Nanobody mutations against an HPt domain-containing protein

The target is an HPt domain-containing protein from Pedobacter.

Target sequence: MEPYSYQTIDLSYLKELSMGDTGYELEMAEKFVELVSDEMIQLAAYLEGGDIEALKRLVHKMRSTIYLMGLRPKLIIAIEAIEYEKLAAEQLKFHVDAILTVCRKAKEEVLLFLDKTR

Starting nanobody, numbered sequentially rather than by an antibody scheme: QVQLVESGGGLVQAGGSLRLSCAASGRTSDIIVVGWFRQAPGKEREIVGAILWGSGSTYYADSVRGRVTISRDYAQNTVYLQMNSLKPEDTAVYYCAAADDLGVNAGLSAEDYSYWGQGTQVTVSS

Co-folded model of the target and the binder:
Amino acid sequence: MEPYSYQTIDLSYLKELSMGDTGYELEMAEKFVELVSDEMIQLAAYLEGGDIEALKRLVHKMRSTIYLMGLRPKLIIAIEAIEYEKLAAEQLKFHVDAILTVCRKAKEEVLLFLDKTR
Amino acid sequence: QVQLVESGGGLVQAGGSLRLSCAASGRTSDIIVVGWFRQAPGKEREIVGAILWGSGSTYYADSVRGRVTISRDYAQNTVYLQMNSLKPEDTAVYYCAAADDLGVNAGLSAEDYSYWGQGTQVTVSS
Repeated sequence: MEPYSYQTIDLSYLKELSMGDTGYELEMAEKFVELVSDEMIQLAAYLEGGDIEALKRLVHKMRSTIYLMGLRPKLIIAIEAIEYEKLAAEQLKFHVDAILTVCRKAKEEVLLFLDKTR
Repeated sequence: QVQLVESGGGLVQAGGSLRLSCAASGRTSDIIVVGWFRQAPGKEREIVGAILWGSGSTYYADSVRGRVTISRDYAQNTVYLQMNSLKPEDTAVYYCAAADDLGVNAGLSAEDYSYWGQGTQVTVSS
């Protein structure tokens, strides 16, 4: 049994949901990689295009993707700042870039988990 | 495994400028964010600002916004805090800190940081 302790993701929730079903774990991890990859591209595009309302809707939608891999504690402050605060352009970019940084590291860790588990 | 050394502090008259440096050594490739903090006598340590290592995006606390700039030099593994229009209220020990993870406050509070310098004194006289 072992868990590998990851720096960014926390698999506790996924493992609780799967109840030992490795196929379910792999399916959900693969889904995460697909979804977070698309969401990271959209985040960058909406930030570059200045589409603030689309950006707010996207970070709201990303909550479920983020929570599955235990990322809420690392990202909820940035997400809520983007959704609810009046942010100067530099502050908005800082929070979006923080989300991208965490998601990129999380994606790397999930890919490692998939490689070890397959 | 990251060591941080601040320098550049000193005595300066109000209205003056100082540039602080934070040199990082060790496993610096793991650094994601560097923050500058300060602690005045009798007060709690507070964030001055932060920089994300990869993107260069910066954050500044409201109390210093417009008067400070954080920048980085990849080749030297060094982060700078340029402070202008200094006030006596800026008198404090200034610390740099680094983290290889953004933590629960996205790099905006001291608890997010694992590596700390020893601090450098900045004194602003009237």

All structures here are computed, as is every verdict on whether a mutation raises, lowers or preserves binding; nothing is measured.

Q: What does I32R/G103N do to the strength of the complex?

A: It is predicted to weaken it greatly. In the starting design, I32 in the binder's CDR1 rests against target T101 and K105, while G103 in CDR3 grazes target P73 and K74. The variant cannot be placed reliably, so its contacts are unknown. Arginine near a lysine may bring charge repulsion, but the two mutations cannot be judged separately.

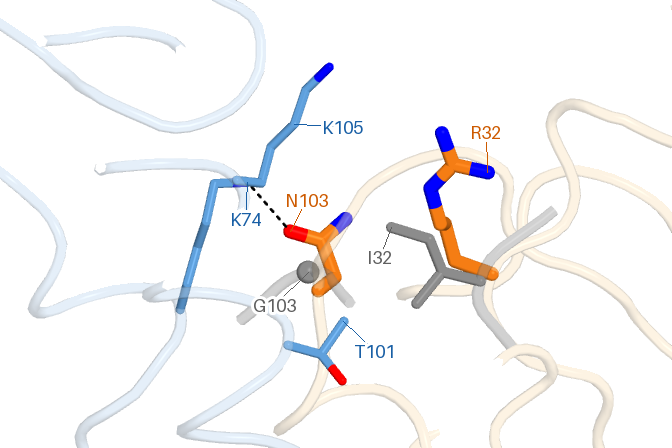
I32R/G103N with target K74, T101 and K105; in the close-ups, old side chains are gray, new ones orange and target residues blue. Here and below, any dashes link polar atoms that lie close in one sampled model; the text follows the consensus of the predictions, so the two can differ.

Q: Is it true that N105G/D112E would leave binding to the target unaffected?

A: Yes, predicted binding is essentially unaffected. Both positions are in CDR3. Binder residue 105 only brushes target I77, as asparagine or glycine, and residue 112 makes no lasting contact with either acid. Binder D101 gains a contact with target Q7, without evident benefit. The starting sequence remains the best design so far.

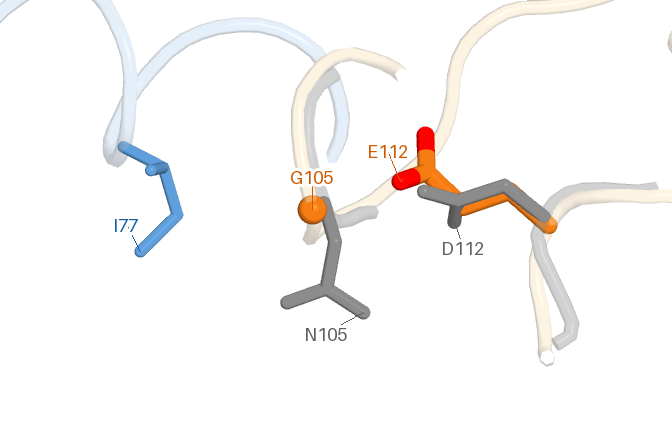
N105G/D112E with target I77.

Q: Does the Y59K/D100E variant enhance binding to the target?

A: No, it sharply reduces predicted binding. Y59 in CDR2 originally lies against target F94, and D100 in CDR3 hydrogen-bonds to target Q7, including through the backbone. No dependable arrangement emerges for the variant. Lysine gives up an aromatic contact and the longer glutamate could disturb the hydrogen bonds, so either might be responsible.

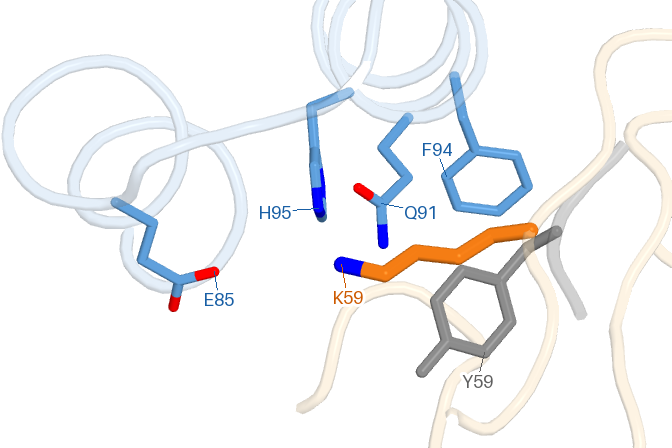
Y59K with target E85, Q91, F94 and H95.

Q: Judge the Y59F/L108F variant: does binding to the target drop?

A: Yes, it drops in the prediction. Binder Y59 and L108, from CDR2 and CDR3, both press against target F94, and after the mutations the binding position is uncertain. Position 59 loses only a hydroxyl, while 108 gains a rigid ring that may crowd the site. Hydrophobic character alone does not appear to guarantee a fit around F94.

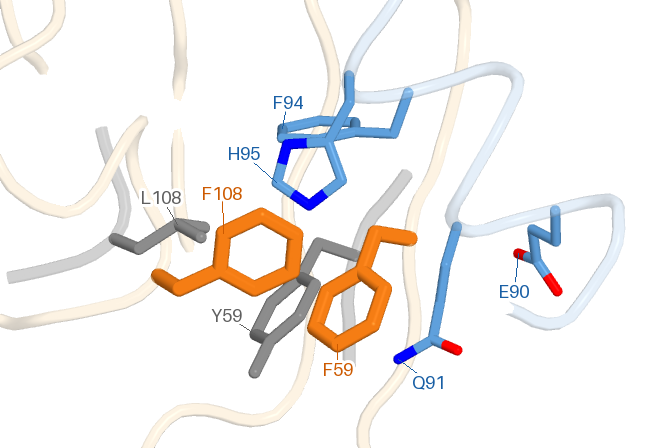
Y59F/L108F with target E90, Q91, F94 and H95.

Q: How would you characterise the binding outcome of Y59M/L102H?

A: Predicted binding is severely impaired. Beforehand, binder Y59 meets target F94, and L102 in CDR3 covers target A98. The new contacts cannot be read with confidence. Alanine offers a small nonpolar surface that plausibly suits leucine better than polar histidine, though the methionine may also contribute.

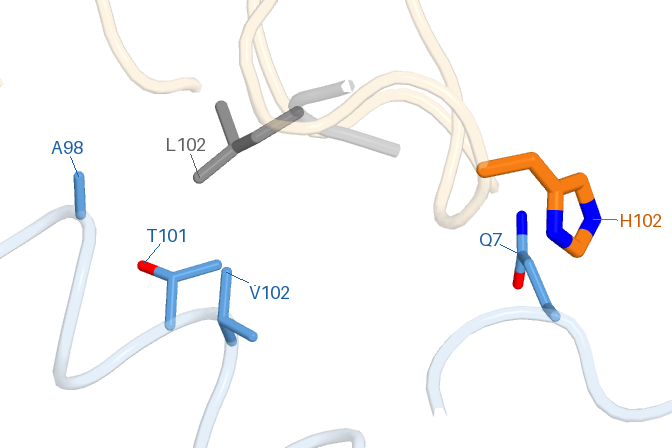
L102H, laid onto the earlier design's pose, with target Q7, A98, T101 and V102.

Q: In short, what is the expected effect of L52D/Y59D on binding?

A: It is expected to diminish binding greatly. L52 in CDR2 spans target F94, D97 and A98, and binder Y59 also touches F94. The variant finds no reliable placement. Two short acids replace much of the nonpolar surface around F94, and an aspartate at 52 would probably be repelled by target D97.

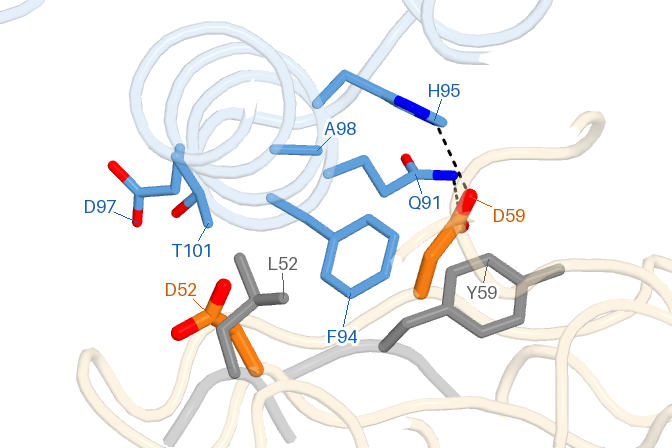
L52D/Y59D with target Q91, F94, H95, D97, A98 and T101.

Q: What does S55N do to the strength of the complex?

A: It weakens the modelled complex. S55 in CDR2 sits against target D97 and hydrogen-bonds to it; with asparagine, the interface is no longer well defined. Asparagine can donate hydrogen bonds too, so the likely issue is geometry, with the compact serine better placed to meet the carboxylate.

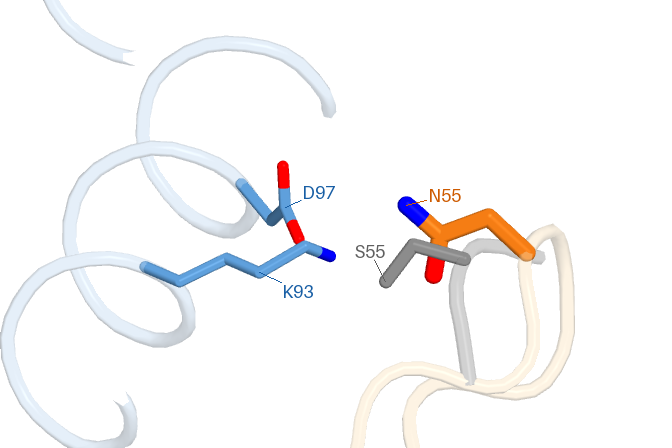
S55N with target K93 and D97.

Q: Is it true that D101G would leave binding unaffected?

A: No, predicted binding would fall steeply. D101 in CDR3 lies against target K74 and forms a salt bridge with it. Glycine cannot supply that charge and may also loosen the loop, and the variant has no trustworthy bound structure. This single mutation suggests that the acid facing K74 is an important anchor.

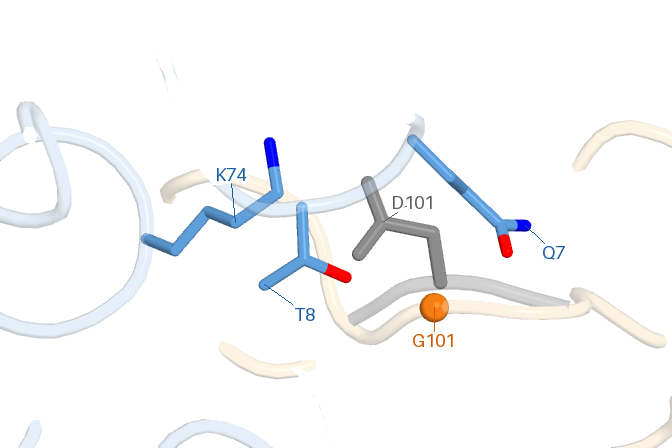
D101G, laid onto the earlier design's pose, with target Q7, T8 and K74.

Q: Does the L108A variant enhance binding to the target?

A: No, it greatly reduces computed binding. Binder L108 nestles against target F94, whereas the alanine variant cannot be positioned with any certainty. Trimming the side chain to a methyl group probably leaves a gap beside the ring. Together with the earlier phenylalanine variant, this hints that leucine is about the size this spot needs.

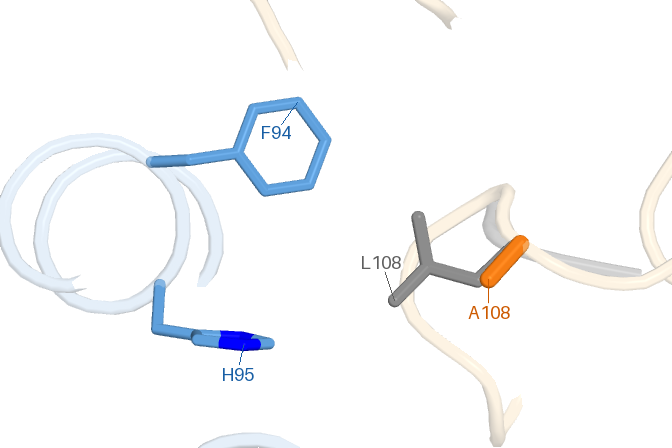
L108A, laid onto the earlier design's pose, with target F94 and H95.

Q: Judge the G103Y variant: does binding to the target drop?

A: No, it holds steady in the prediction. Despite its bulk, the binder's new tyrosine only skims target P73 and K74, just as glycine does. The position seems to have room to spare, which casts some suspicion on I32R in the first trial, although asparagine at 103 is not tested alone. The mutation is not kept.

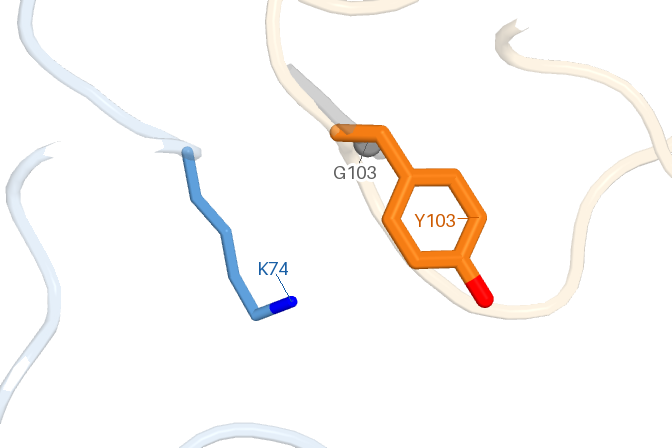
G103Y with target K74.

Q: How would you characterise the binding outcome of D101E/S114D?

A: Predicted binding is impaired. Binder D101 starts out salt-bridged to target K74, while S114, late in CDR3, has no persistent target contact. The variant's placement is unclear. Glutamate preserves the charge at 101, so the contacts do not explain the loss; either the extra length or an indirect effect of S114D is possible.

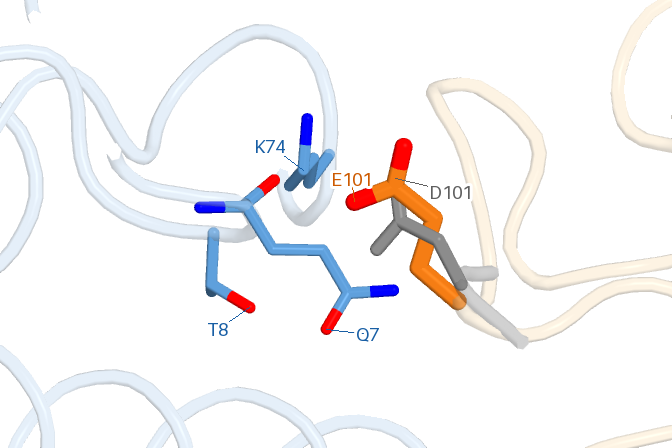
D101E with target Q7, T8 and K74.

Q: In short, what is the expected effect of I32P/T58D on binding?

A: It is expected to diminish binding. Binder I32 originally leans on target T101 and K105, and T58 in CDR2 lightly touches target E90 and F94. The mutated interface is too uncertain to describe. Proline could distort CDR1, and aspartate would bring a negative charge near E90, but neither effect is isolated.

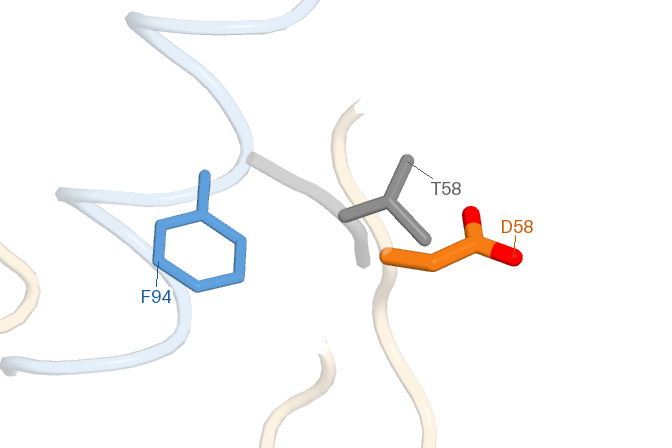
T58D with target F94.

Q: What does L52A do to the strength of the complex?

A: It is predicted to weaken it drastically. Binder L52 reaches target F94, D97 and A98 at once, and with alanine no convincing bound arrangement remains. Since no charge is introduced, losing the leucine's bulk seems sufficient to do the damage, which may account for much of the L52D/Y59D result too.

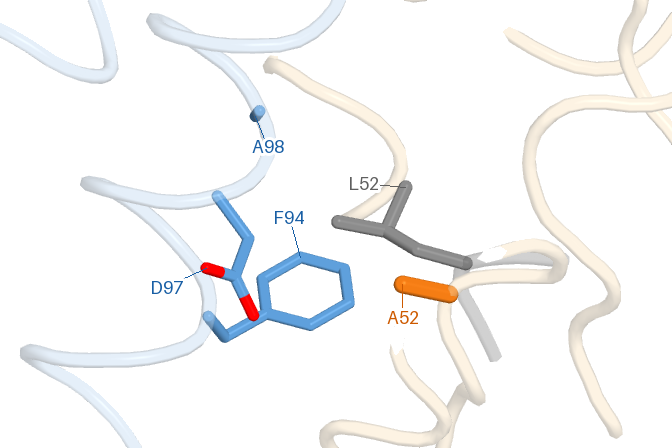
L52A with target F94, D97 and A98.

Q: Is it true that L52P/Y59Q would leave binding unaffected?

A: No, computed binding would drop heavily. Both binder residues originally touch target F94, with L52 extending to D97 and A98, and the variant's contacts cannot be established. Proline lacks leucine's reach and may strain the CDR2 backbone. Given the sensitivity of position 52, this says little about glutamine at 59. The starting sequence is still the best design so far.

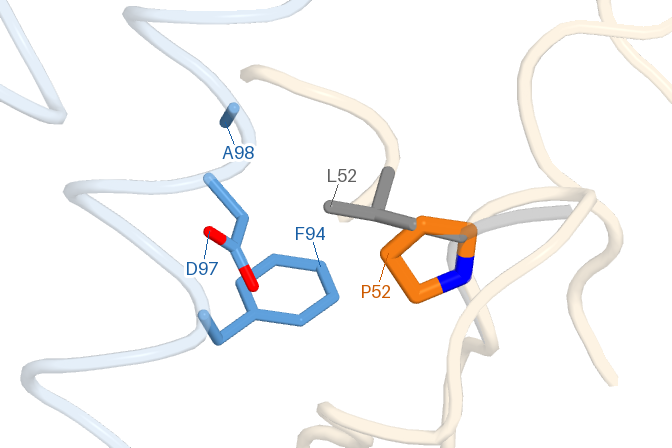
L52P, laid onto the earlier design's pose, with target F94, D97 and A98.

Q: Does the A106L variant enhance binding to the target?

A: Yes, it greatly enhances predicted binding. A106 in CDR3 only grazes target F94, but leucine settles against target I77 and A78. The longer, branched side chain apparently covers a nonpolar helical patch that alanine cannot reach, shielding it from water. A106L is carried forward in the new best design so far.

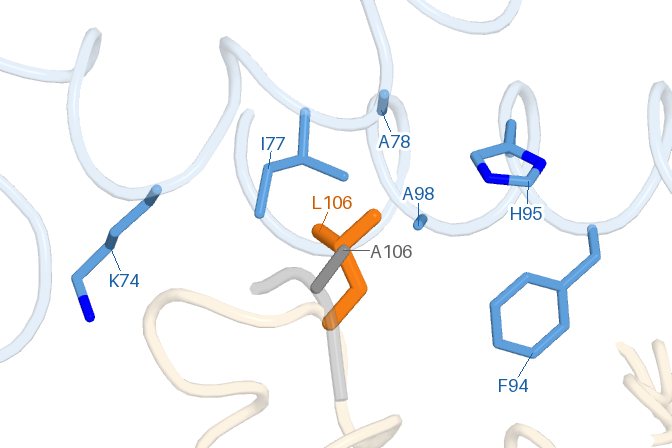
A106L with target K74, I77, A78, F94, H95 and A98.

Q: Judge the S55Y/L106R variant: does binding to the target drop?

A: Yes, predicted binding drops relative to the A106L design. Binder Y55 keeps serine's contact with target D97, adds target L100 and T101, and hydrogen-bonds to target R104. Binder R106 still meets target I77 and A78 and also reaches H95. The wider contact brings no benefit, perhaps because a charged group is costly on the nonpolar patch, or because tyrosine suits D97 less well than serine. Neither mutation is kept.

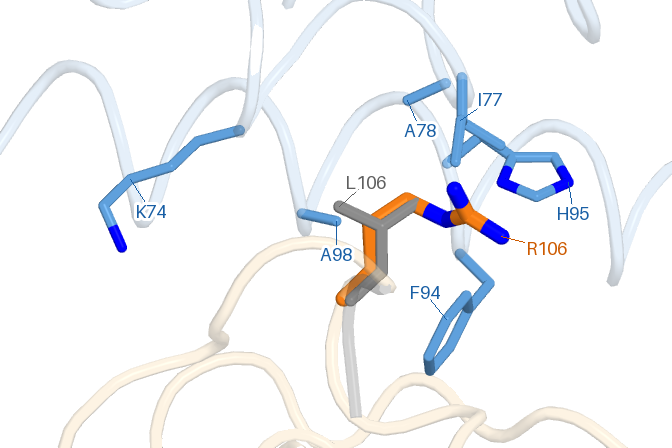
L106R with target K74, I77, A78, F94, H95 and A98.

Q: How would you characterise the binding outcome of D101E/V104E?

A: Predicted binding is improved over the A106L design. Binder E101 retains aspartate's salt bridge to target K74 and its contact with target Q7. E104 in CDR3 lies against target P73, as valine does. The unchanged contacts leave the gain unexplained, though extra negative charge near K74 might help. D101E appears earlier in a losing pair, with another partner and without L106, so it cannot take the credit alone. Both mutations join the best design so far.

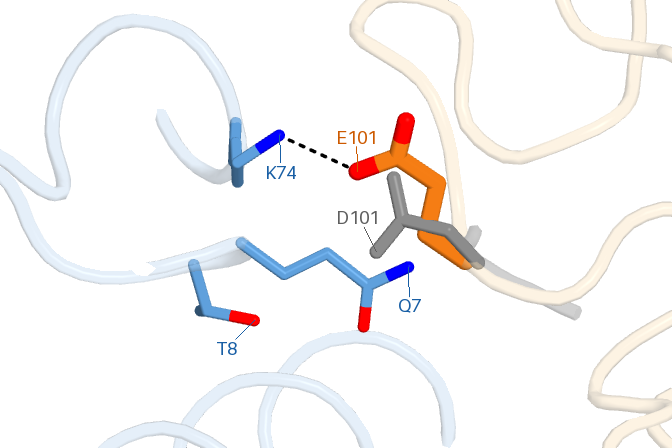
D101E with target Q7, T8 and K74.

Q: In short, what is the expected effect of G54D/Y59E on binding?

A: It is expected to enhance binding over A106L/D101E/V104E. In CDR2, G54 has no stable target contact, while D54 just reaches the oppositely charged target R104. Binder E59 stays against target F94, as tyrosine does, and adds a hydrogen bond to target Q91. Binder S57 exchanges its hydrogen bond to target K93 for a packing contact.

Glutamate may suit 59 because its methylene groups can lie along the ring while its tip accepts a hydrogen bond. Every earlier variant at this position fares worse, but each carries a second mutation and lacks L106, so none proves that tyrosine is required. Here too the credit belongs to the pair, and both are kept.

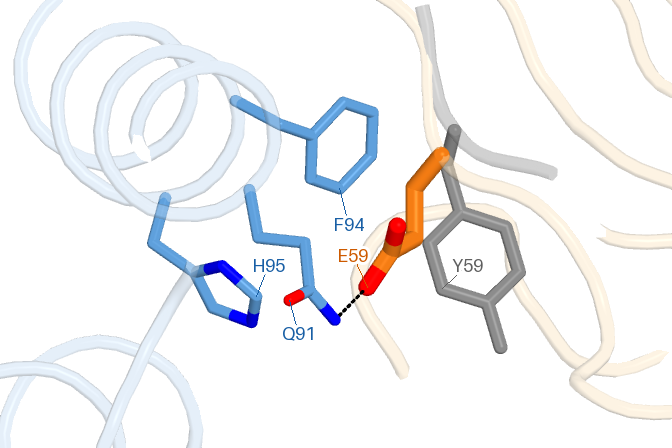
Y59E with target Q91, F94 and H95.

The best design overall is G54D/Y59E/D101E/V104E/A106L. It has a confidently modelled interface and is predicted to bind far better than the start.

Final sequence: QVQLVESGGGLVQAGGSLRLSCAASGRTSDIIVVGWFRQAPGKEREIVGAILWDSGSTEYADSVRGRVTISRDYAQNTVYLQMNSLKPEDTAVYYCAAADELGENLGLSAEDYSYWGQGTQVTVSS

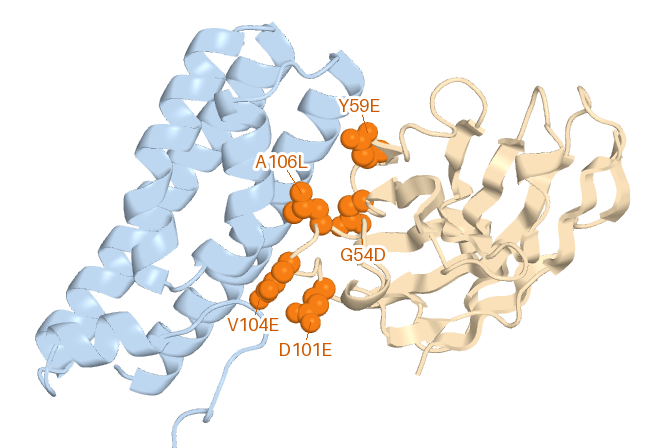
The whole final complex, with the target pale blue, the binder pale orange and side chains that differ from the start as orange spheres.

Q: What does this target want from a binder?

A: The predictions favor well-fitted nonpolar side chains on its helical surface. Binder L52 and L108 flank target F94, L102 covers target A98 and V102, and L106 covers target I77 and A78. The leucine at 106 gives the clearest predicted gain from a single mutation.

Around these, they favor specific polar partners: small serines at binder 55 and 57 hydrogen-bonding to target D97, binder D100 to target Q7, and an acid at binder 101 pairing with target K74. Glutamate at binder 59 serves both target F94 and Q91. It and the acids at binder 54 and 104 are supported only as members of pairs.

The predictions disfavor shrinking binder L52 or L108, removing the acid at 101, or enlarging S55. With less certainty, since the evidence comes from paired mutations, they also disfavor arginine or proline at binder 32, histidine at 102, arginine at 106 and phenylalanine at 108. Binder positions 103, 105 and 112 tolerate some change but show no predicted gain from it.